# Mutating a nanobody against a Calx-beta domain-containing protein

The target was a Calx-beta domain-containing protein from a Gemmatimonadaceae bacterium.

Target sequence (possibly a single domain): MEISATQLAAGSQMYSVTYSVTATGEADVTSVEYTDASGDAISLSDVSLPWELTFIASGGATVALTAEGTVDGKLLIEYTASDSAGSNRSSNRSCTR

Starting nanobody, numbered sequentially rather than by an antibody scheme: QVQLQESGGGLVQTGGSLRLSCKASGRDFSSLAMAWSRQAPGKQREFVASIGSKGDSAYYSGSVKGRFTVSRDNAKETVYLQMNDLKPEDSAVYYCAASEVTRYDTGIKSYFYWGRGTQVTVSS

Folding the sequences together gives this model.
């Protein structure tokens, strides 16, 4: 399941970007793919939950998050991007068995 | 609360080098994402470089890539910006920034902290 690529507002502001993958049951997350501050796709295998990553990016950066695996319960993927002026953008997806 | 104190600024000639430091206190430094920004007179503050909380991911603006290096020392609670091959257009006040995230039942919220800045002046 995935959160589609989204470009943060261009400009001089910076964003705090947090990706997270969590579950409320047993989950086997075989891969996580995310877009880093440079715009590169990064792929991780066999990810232990909870998983979280925070980095600071410039205005205009792209955020994207994908997780693959199975869950017995709820699997939640999420990003939050907060700019230095207090504006926020977030998205999440969940799947349940 | 996170408190940030920059140091290492000064006057340097074109082609020279400086190393900026930013000491962080007040929170677990190893959980913070850190960044440098700068602001020249009459310009908007611009992103320079960032380094993730684990220290294994560094990102640079195009104008400084290849000349500047960001690093961190978690034991000293300090982030560094090594600036090489300095140019007059690099003259600015350089600000250290930190991002702290807090997880609530309703979602994730992040907080930015800023230092007071340190002046870098590059003469021709």
């Amino acid at each position: 399941m995935e959160i589609s690529a989204t470009q943060l507002a261009a400009g001089s502001q910076m964003y705090s970007v947090t990706y997270s993958v969590t579950a409320t049951g047993e989950a086997d997350v075989t891969s996580v793919e995310y877009t880093d501050a440079s715009g590169d796709a990064i792929s991780l295998s066999d990810v232990s939950l909870p998983w979280e990553l925070t980095f600071i990016a410039s205005g205009g950066a792209t955020v994207a998050l994908t997780a693959e695996g199975t869950v017995d319960g709820k699997l939640l993927i999420e990003y939050t991007a907060s700019d230095s002026a207090g504006s926020n953008r977030s998205s999440n997806r969940s799947c349940t068995r | 609360q996170v408190q940030l104190q920059e140091s290492g600024g000064g006057l340097v000639q074109t082609g020279g080098s400086l190393r900026l430091s930013c000491k962080a206190s007040g929170r677990d430094f190893s959980s913070l994402a850190m960044a440098w920004s700068r602001q020249a007179p009459g310009k908007q503050r611009e992103f320079v470089a960032s380094i993730g909380s684990k220290g294994d991911s560094a990102y640079y603006s195009g104008s400084v890539k290849g000349r500047f290096t960001v690093s961190r020392d978690n034991a000293k609670e300090t982030v560094y910006l090594q600036m090489n091959d300095l140019k007059p257009e690099d003259s600015a006040v350089y600000y250290c920034a930190a991002s702290e995230v807090t997880r609530y039942d309703t979602g994730i919220k992040s907080y930015f902290y800023w230092g007071r800045g340190t002046q870098v002046t590059v003469s021709s």

All structures and binding outcomes here came from modeling, not measurement.

## Ser50Ile

Ser50Ile, in the binder's CDR2 loop, gave a predicted loss of affinity, so the starting design remained the running best. The serine had rested against target Ile56 and hydrogen-bonded to its backbone. Isoleucine is bulkier and has no hydroxyl. Either difference could have mattered, but the mutant could not be placed reliably on the target.

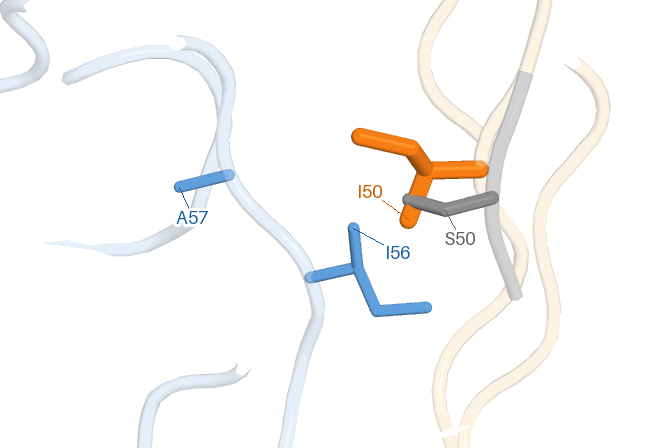
Ser50Ile, with the old side chain in gray, the new one in orange, and target Ile56 and Ala57 in blue. Only one of the repeated predictions is pictured each time, with dashes for its possible hydrogen bonds; the description keeps to bonds found in a majority of the models.

## Phe112Trp

With Phe112Trp in CDR3, predicted affinity increased, and the mutant became the running best. Tryptophan kept the phenylalanine's contacts with target Met14, Tyr15, Ser16, Ile56, Asp83 and Ser84, and added hydrogen bonding to target Ser82, including its backbone. The indole probably suited this site because it combines a broad packing surface with an NH donor.

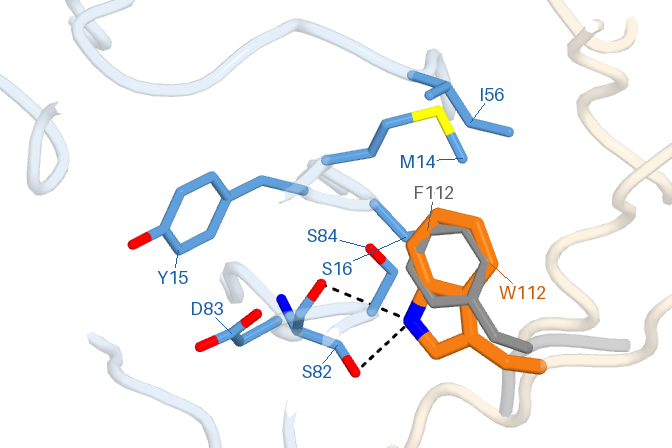
Phe112Trp among target Met14, Tyr15, Ser16, Ile56 and Ser82 to Ser84.

## Lys54Leu

Lys54Leu in CDR2 left predicted affinity about the same and was not kept. The lysine had no stable partner on the target, whereas leucine lay against target Leu53. An added hydrophobic contact was thus no guarantee of improvement.

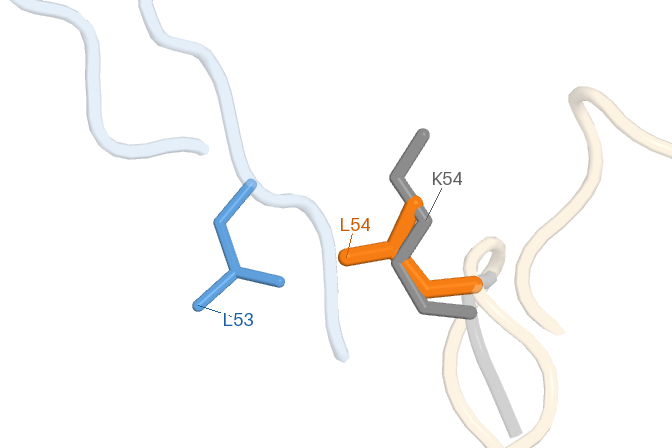
Lys54Leu beside target Leu53.

## Gly52Thr

A predicted gain followed Gly52Thr in CDR2, and it joined Trp112 in the running best. Glycine had made no lasting contact, and threonine only grazed target Thr54 and Phe55, while binder Tyr59 lost touch with target Ser38. These contacts hardly explained the result, though replacing a flexible glycine may have steadied the loop.

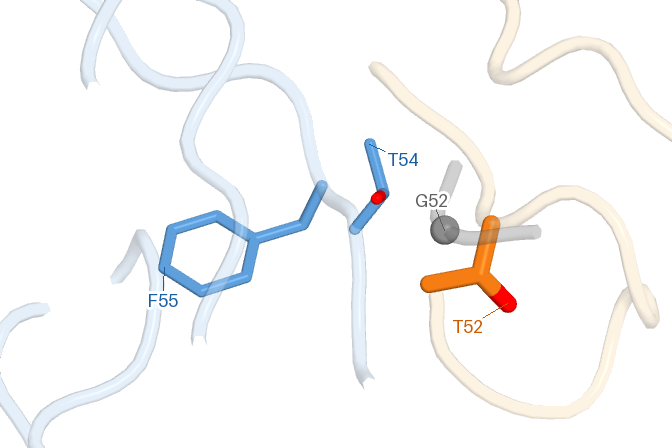
Gly52Thr near target Thr54 and Phe55.

## Trp112Tyr

Trp112Tyr sharply decreased predicted affinity, and tryptophan stayed. Tyrosine hydrogen-bonded to the target backbone at Met14, Tyr15, Ser16 and Ser82, but no longer packed against Met14 or Ile56. Elsewhere, binder Ala33 gained contact with target Phe55, and binder Arg103 lost its salt bridge to target Glu52. The new polar contacts apparently could not make up for what was lost.

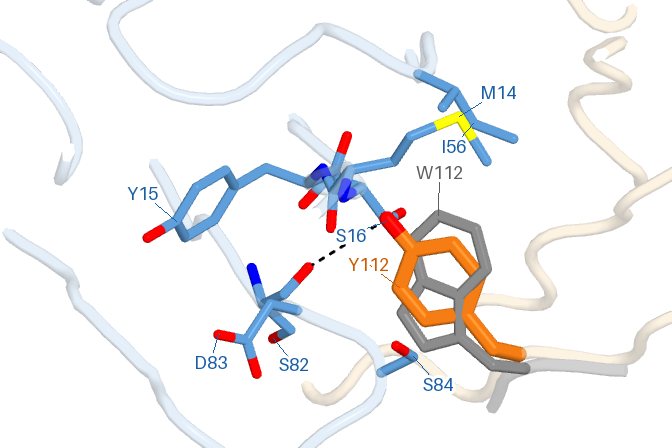
Trp112Tyr with target Met14, Tyr15, Ser16, Ile56 and Ser82 to Ser84.

## Met34Ala/Arg103Leu

Pairing Met34Ala in CDR1 with Arg103Leu in CDR3 produced a large predicted loss, and both were dropped. Arginine had formed a hydrogen bond with target Ser20 and a salt bridge with target Glu52; leucine merely set a nonpolar surface against that glutamate. Binder position 34 brushed target Ile56 before and after, but it usually faces a nanobody's core, where alanine could leave a cavity. Either mutation may have been responsible.

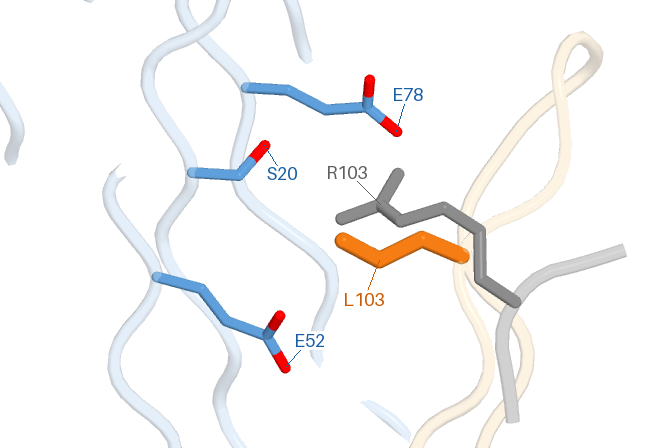
Arg103Leu with target Ser20, Glu52 and Glu78.

## Ser50Trp

Predicted affinity fell steeply with Ser50Trp, leaving the running best unchanged. No dependable binding geometry emerged. The large indole probably could not fit where serine had approached the backbone of target Ile56 closely enough to hydrogen-bond.

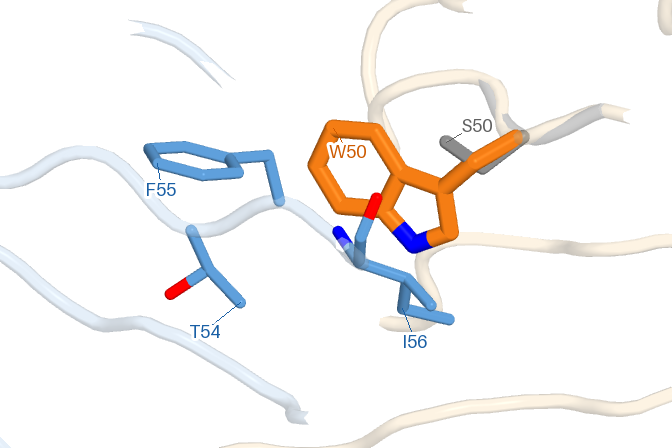
Ser50Trp laid onto the earlier design's pose, with target Thr54, Phe55 and Ile56.

## Met34Val/Arg103Lys

The Met34Val/Arg103Lys mutant showed a predicted loss and was set aside. Valine, like methionine, made only marginal contact with target Ile56. Lysine kept the positive charge but just skimmed target Ser20, Thr22 and Glu52, without arginine's hydrogen bond or salt bridge. Arginine's broad guanidinium group may span these partners better, although the mutation at 34 prevented a clean test.

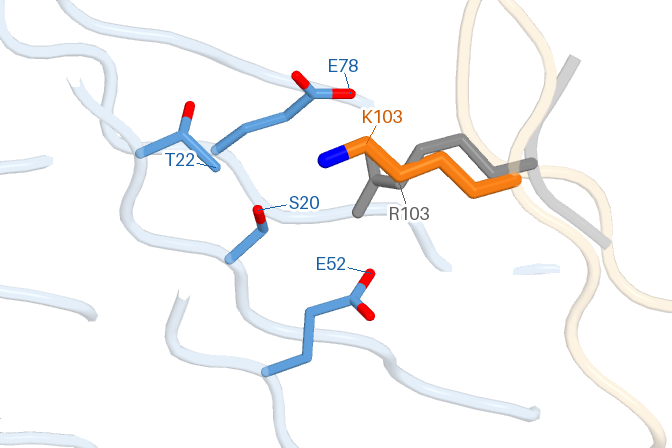
Arg103Lys with target Ser20, Thr22, Glu52 and Glu78.

## Tyr59Arg/Ile108Asn

Tyr59Arg in CDR2 and Ile108Asn in CDR3 together caused a large predicted loss, and neither was kept. The tyrosine had lain against target Asp36 and Ala37, and the isoleucine had lightly touched target Thr18, Glu52, Glu78 and Thr80. An arginine near an aspartate might look attractive, but both mutations removed nonpolar surface. The mutant's placement was too uncertain to show which mattered.

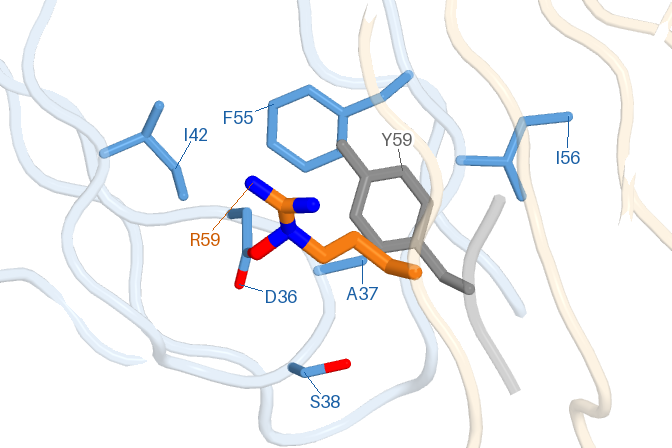
Tyr59Arg with target Asp36, Ala37, Ser38, Ile42, Phe55 and Ile56.

## Tyr59Lys/Val101Arg

Tyr59Lys/Val101Arg greatly decreased predicted affinity and was discarded. Binder Val101, in CDR3, had sat against target Thr54, so two packing residues gave way to long, charged ones. Such side chains are costly to bury, a possible explanation that could not be checked without a trustworthy model of the complex.

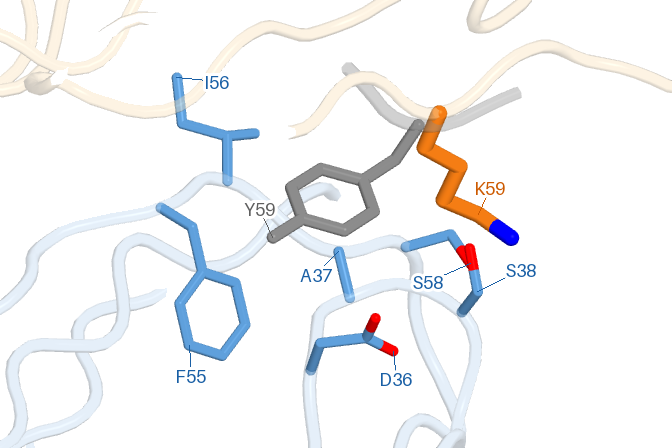
Tyr59Lys with target Asp36, Ala37, Ser38, Phe55, Ile56 and Ser58.

## Ser110Gln

Predicted affinity held roughly steady with Ser110Gln in CDR3, so serine was retained. It had been in only glancing contact with target Ser16 and Ser82. Glutamine packed against target Ser16, Thr80 and Ser82, and hydrogen-bonded to their backbones and to target Thr18. These bonds perhaps only repaid the cost of ordering a flexible side chain and stripping away its water.

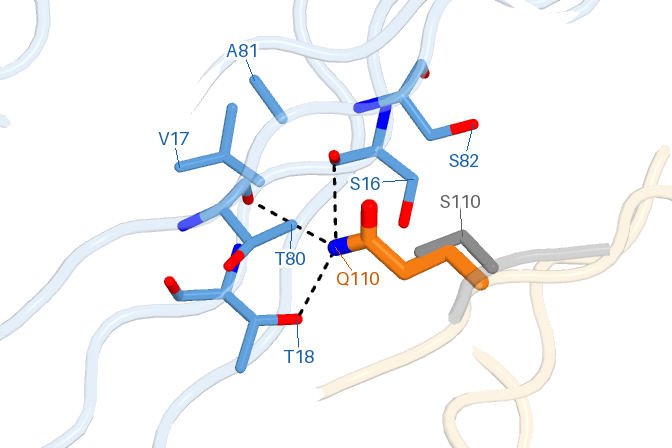
Ser110Gln with target Ser16 to Thr18 and Thr80 to Ser82.

## Ser50Gly

Ser50Gly brought a large predicted loss and was not carried forward. Glycine gave up both the packing and the backbone hydrogen bond at target Ile56. Other contacts shifted: binder Thr52 and Ser53 engaged target Leu53 and Thr54, while binder Ala35 and Val101 lost target Met14 and Thr54, respectively. With larger and smaller residues both disfavored, the position seemed to call for a compact side chain bearing a hydroxyl.

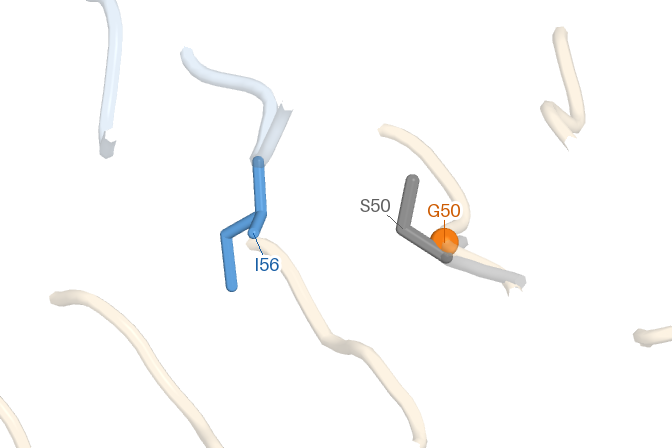
Ser50Gly beside target Ile56.

## Val101His/Trp112Met

Combining Val101His with Trp112Met lowered predicted affinity markedly, and the running best stood. The modeling did not settle on a convincing complex. Methionine lacks the flat ring and the NH that tryptophan had offered near target Met14 and Ser82, and histidine is larger and more polar than the valine beside target Thr54. Their effects could not be separated.

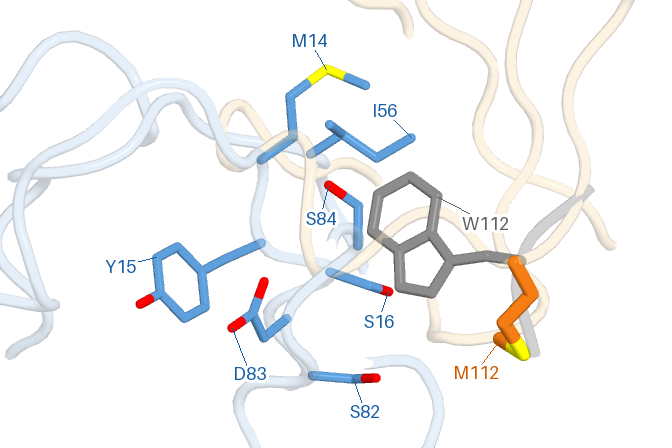
Trp112Met laid onto the earlier design's pose, with target Met14 to Ser16, Ile56 and Ser82 to Ser84.

## Ser50Trp/Val101Gly

Ser50Trp/Val101Gly gave a heavy predicted loss and was rejected. Its position on the target was unresolved. Ser50Trp alone had already been strongly unfavorable, and removing the valine side chain that had touched target Thr54 did not rescue it. The effect of Val101Gly itself remained unknown.

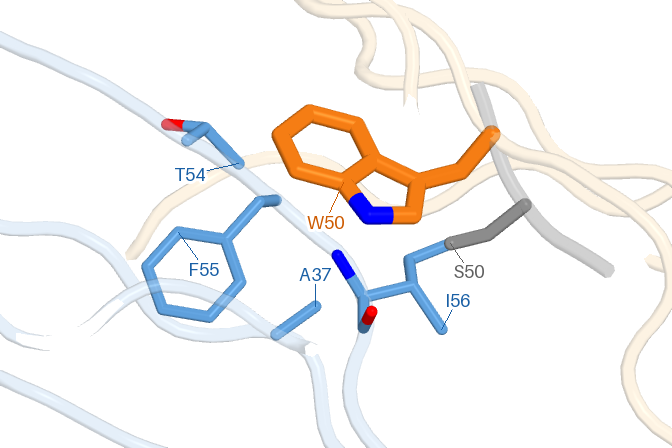
Ser50Trp with target Ala37, Thr54, Phe55 and Ile56.

## Ala35Val

With Ala35Val in CDR1, predicted affinity decreased sharply, so alanine stayed. Both residues contacted target Met14 and Ile56. The mutant even gained packing between binder Val101 and target Thr18, and a salt bridge between binder Arg103 and target Glu78. The contacts therefore did not explain the loss; the branched valine may have crowded a snug site.

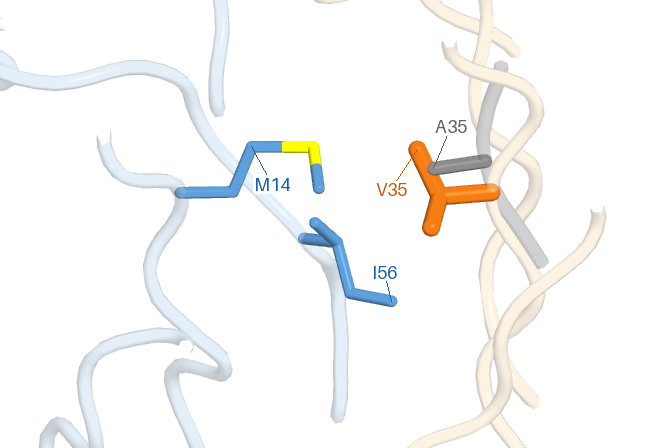
Ala35Val with target Met14 and Ile56.

## Ser31Ala/Trp112Phe

Ser31Ala in CDR1, together with Trp112Phe, led to a large predicted loss, and neither was adopted. Binder position 31 had no persistent target contact in either form. Phenylalanine kept most of tryptophan's packing but lost target Asp83 and the hydrogen bond to the backbone of target Ser82. The reversion was the likelier cause, since Phe112Trp alone had helped, but a contribution from Ser31Ala could not be excluded.

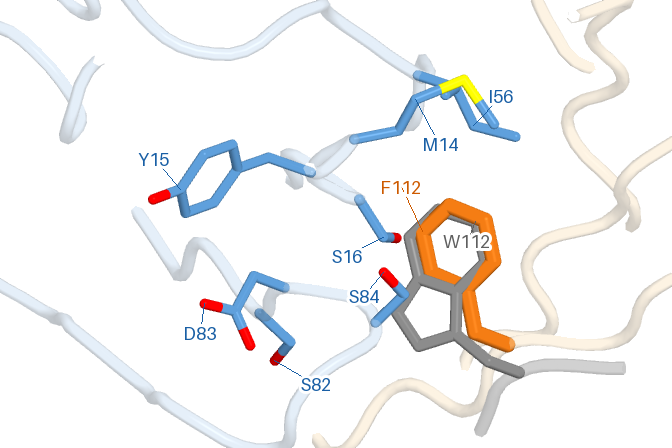
Trp112Phe with target Met14 to Ser16, Ile56 and Ser82 to Ser84.

## Ser53Asn/Gly55Tyr

The CDR2 pair Ser53Asn/Gly55Tyr increased predicted affinity and became the running best. Neither original residue had consistently touched the target. Asparagine lay against target Thr54 and hydrogen-bonded to its backbone, including a backbone-to-backbone bond like those between paired strands. Tyrosine covered target Leu44 and Leu53 and hydrogen-bonded to target Trp51, a natural fit for a ring with a polar tip.

Binder Thr52 also settled against target Leu53 and Phe55, and binder Tyr59 gained a hydrogen bond to target Asp36. These additions apparently outweighed the loss of binder Ala35's contact with target Met14, Val101's with target Thr54 and Arg103's salt bridge to target Glu52. Neither mutation was tested alone, so the credit belonged to the pair.

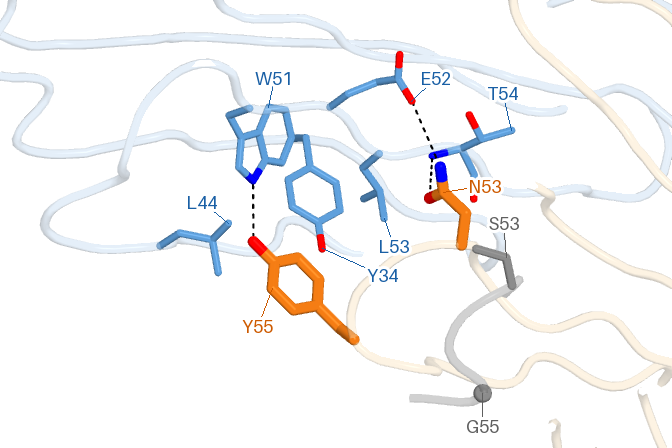
Ser53Asn/Gly55Tyr with target Tyr34, Leu44 and Trp51 to Thr54.

## Gly52Thr/Ser53Asn/Gly55Tyr/Phe112Trp

The overall best design carried these four mutations and showed a large predicted gain over the start, with a confidently modeled interface.

Final sequence: QVQLQESGGGLVQTGGSLRLSCKASGRDFSSLAMAWSRQAPGKQREFVASITNKYDSAYYSGSVKGRFTVSRDNAKETVYLQMNDLKPEDSAVYYCAASEVTRYDTGIKSYWYWGRGTQVTVSS

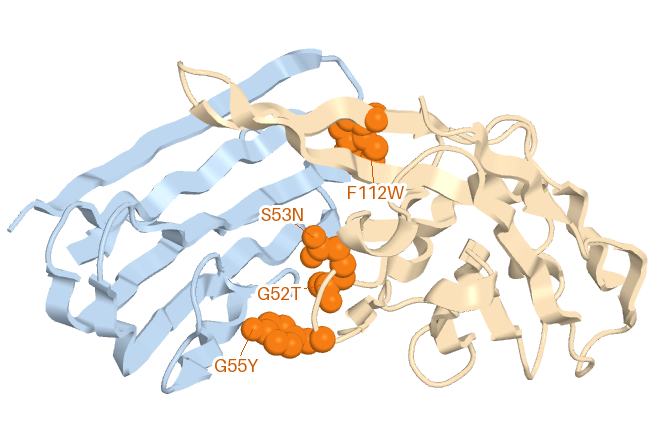
The whole final complex, with the target in pale blue, the binder in pale orange and the side chains that differ from the start as orange spheres.

## What this target wants from a binder

The predictions favored tryptophan at binder position 112, where it both packed against target Met14 and Ile56 and hydrogen-bonded to target Ser82. Phenylalanine and tyrosine each supplied only part of that combination. Around target Ile56 they favored small binder residues: alanine at 35, and serine at 50 to bond with the target backbone.

CDR2 offered room for predicted gains, through threonine at 52 and the Asn53/Tyr55 pair, which together engaged the target strand from Trp51 to Phe55. The best model also kept binder Tyr59, Val101 and Ile108 for packing, and Arg103 bonded to target Ser20 and Glu78, although these positions were only mutated alongside others.

The predictions argued against adding bulk at binder positions 35 or 50, removing the side chain at 50, or replacing Trp112, and more tentatively against swapping packing residues for charged ones. Extra contacts alone, as with Leu54 or Gln110 in the binder, were not enough to raise predicted affinity.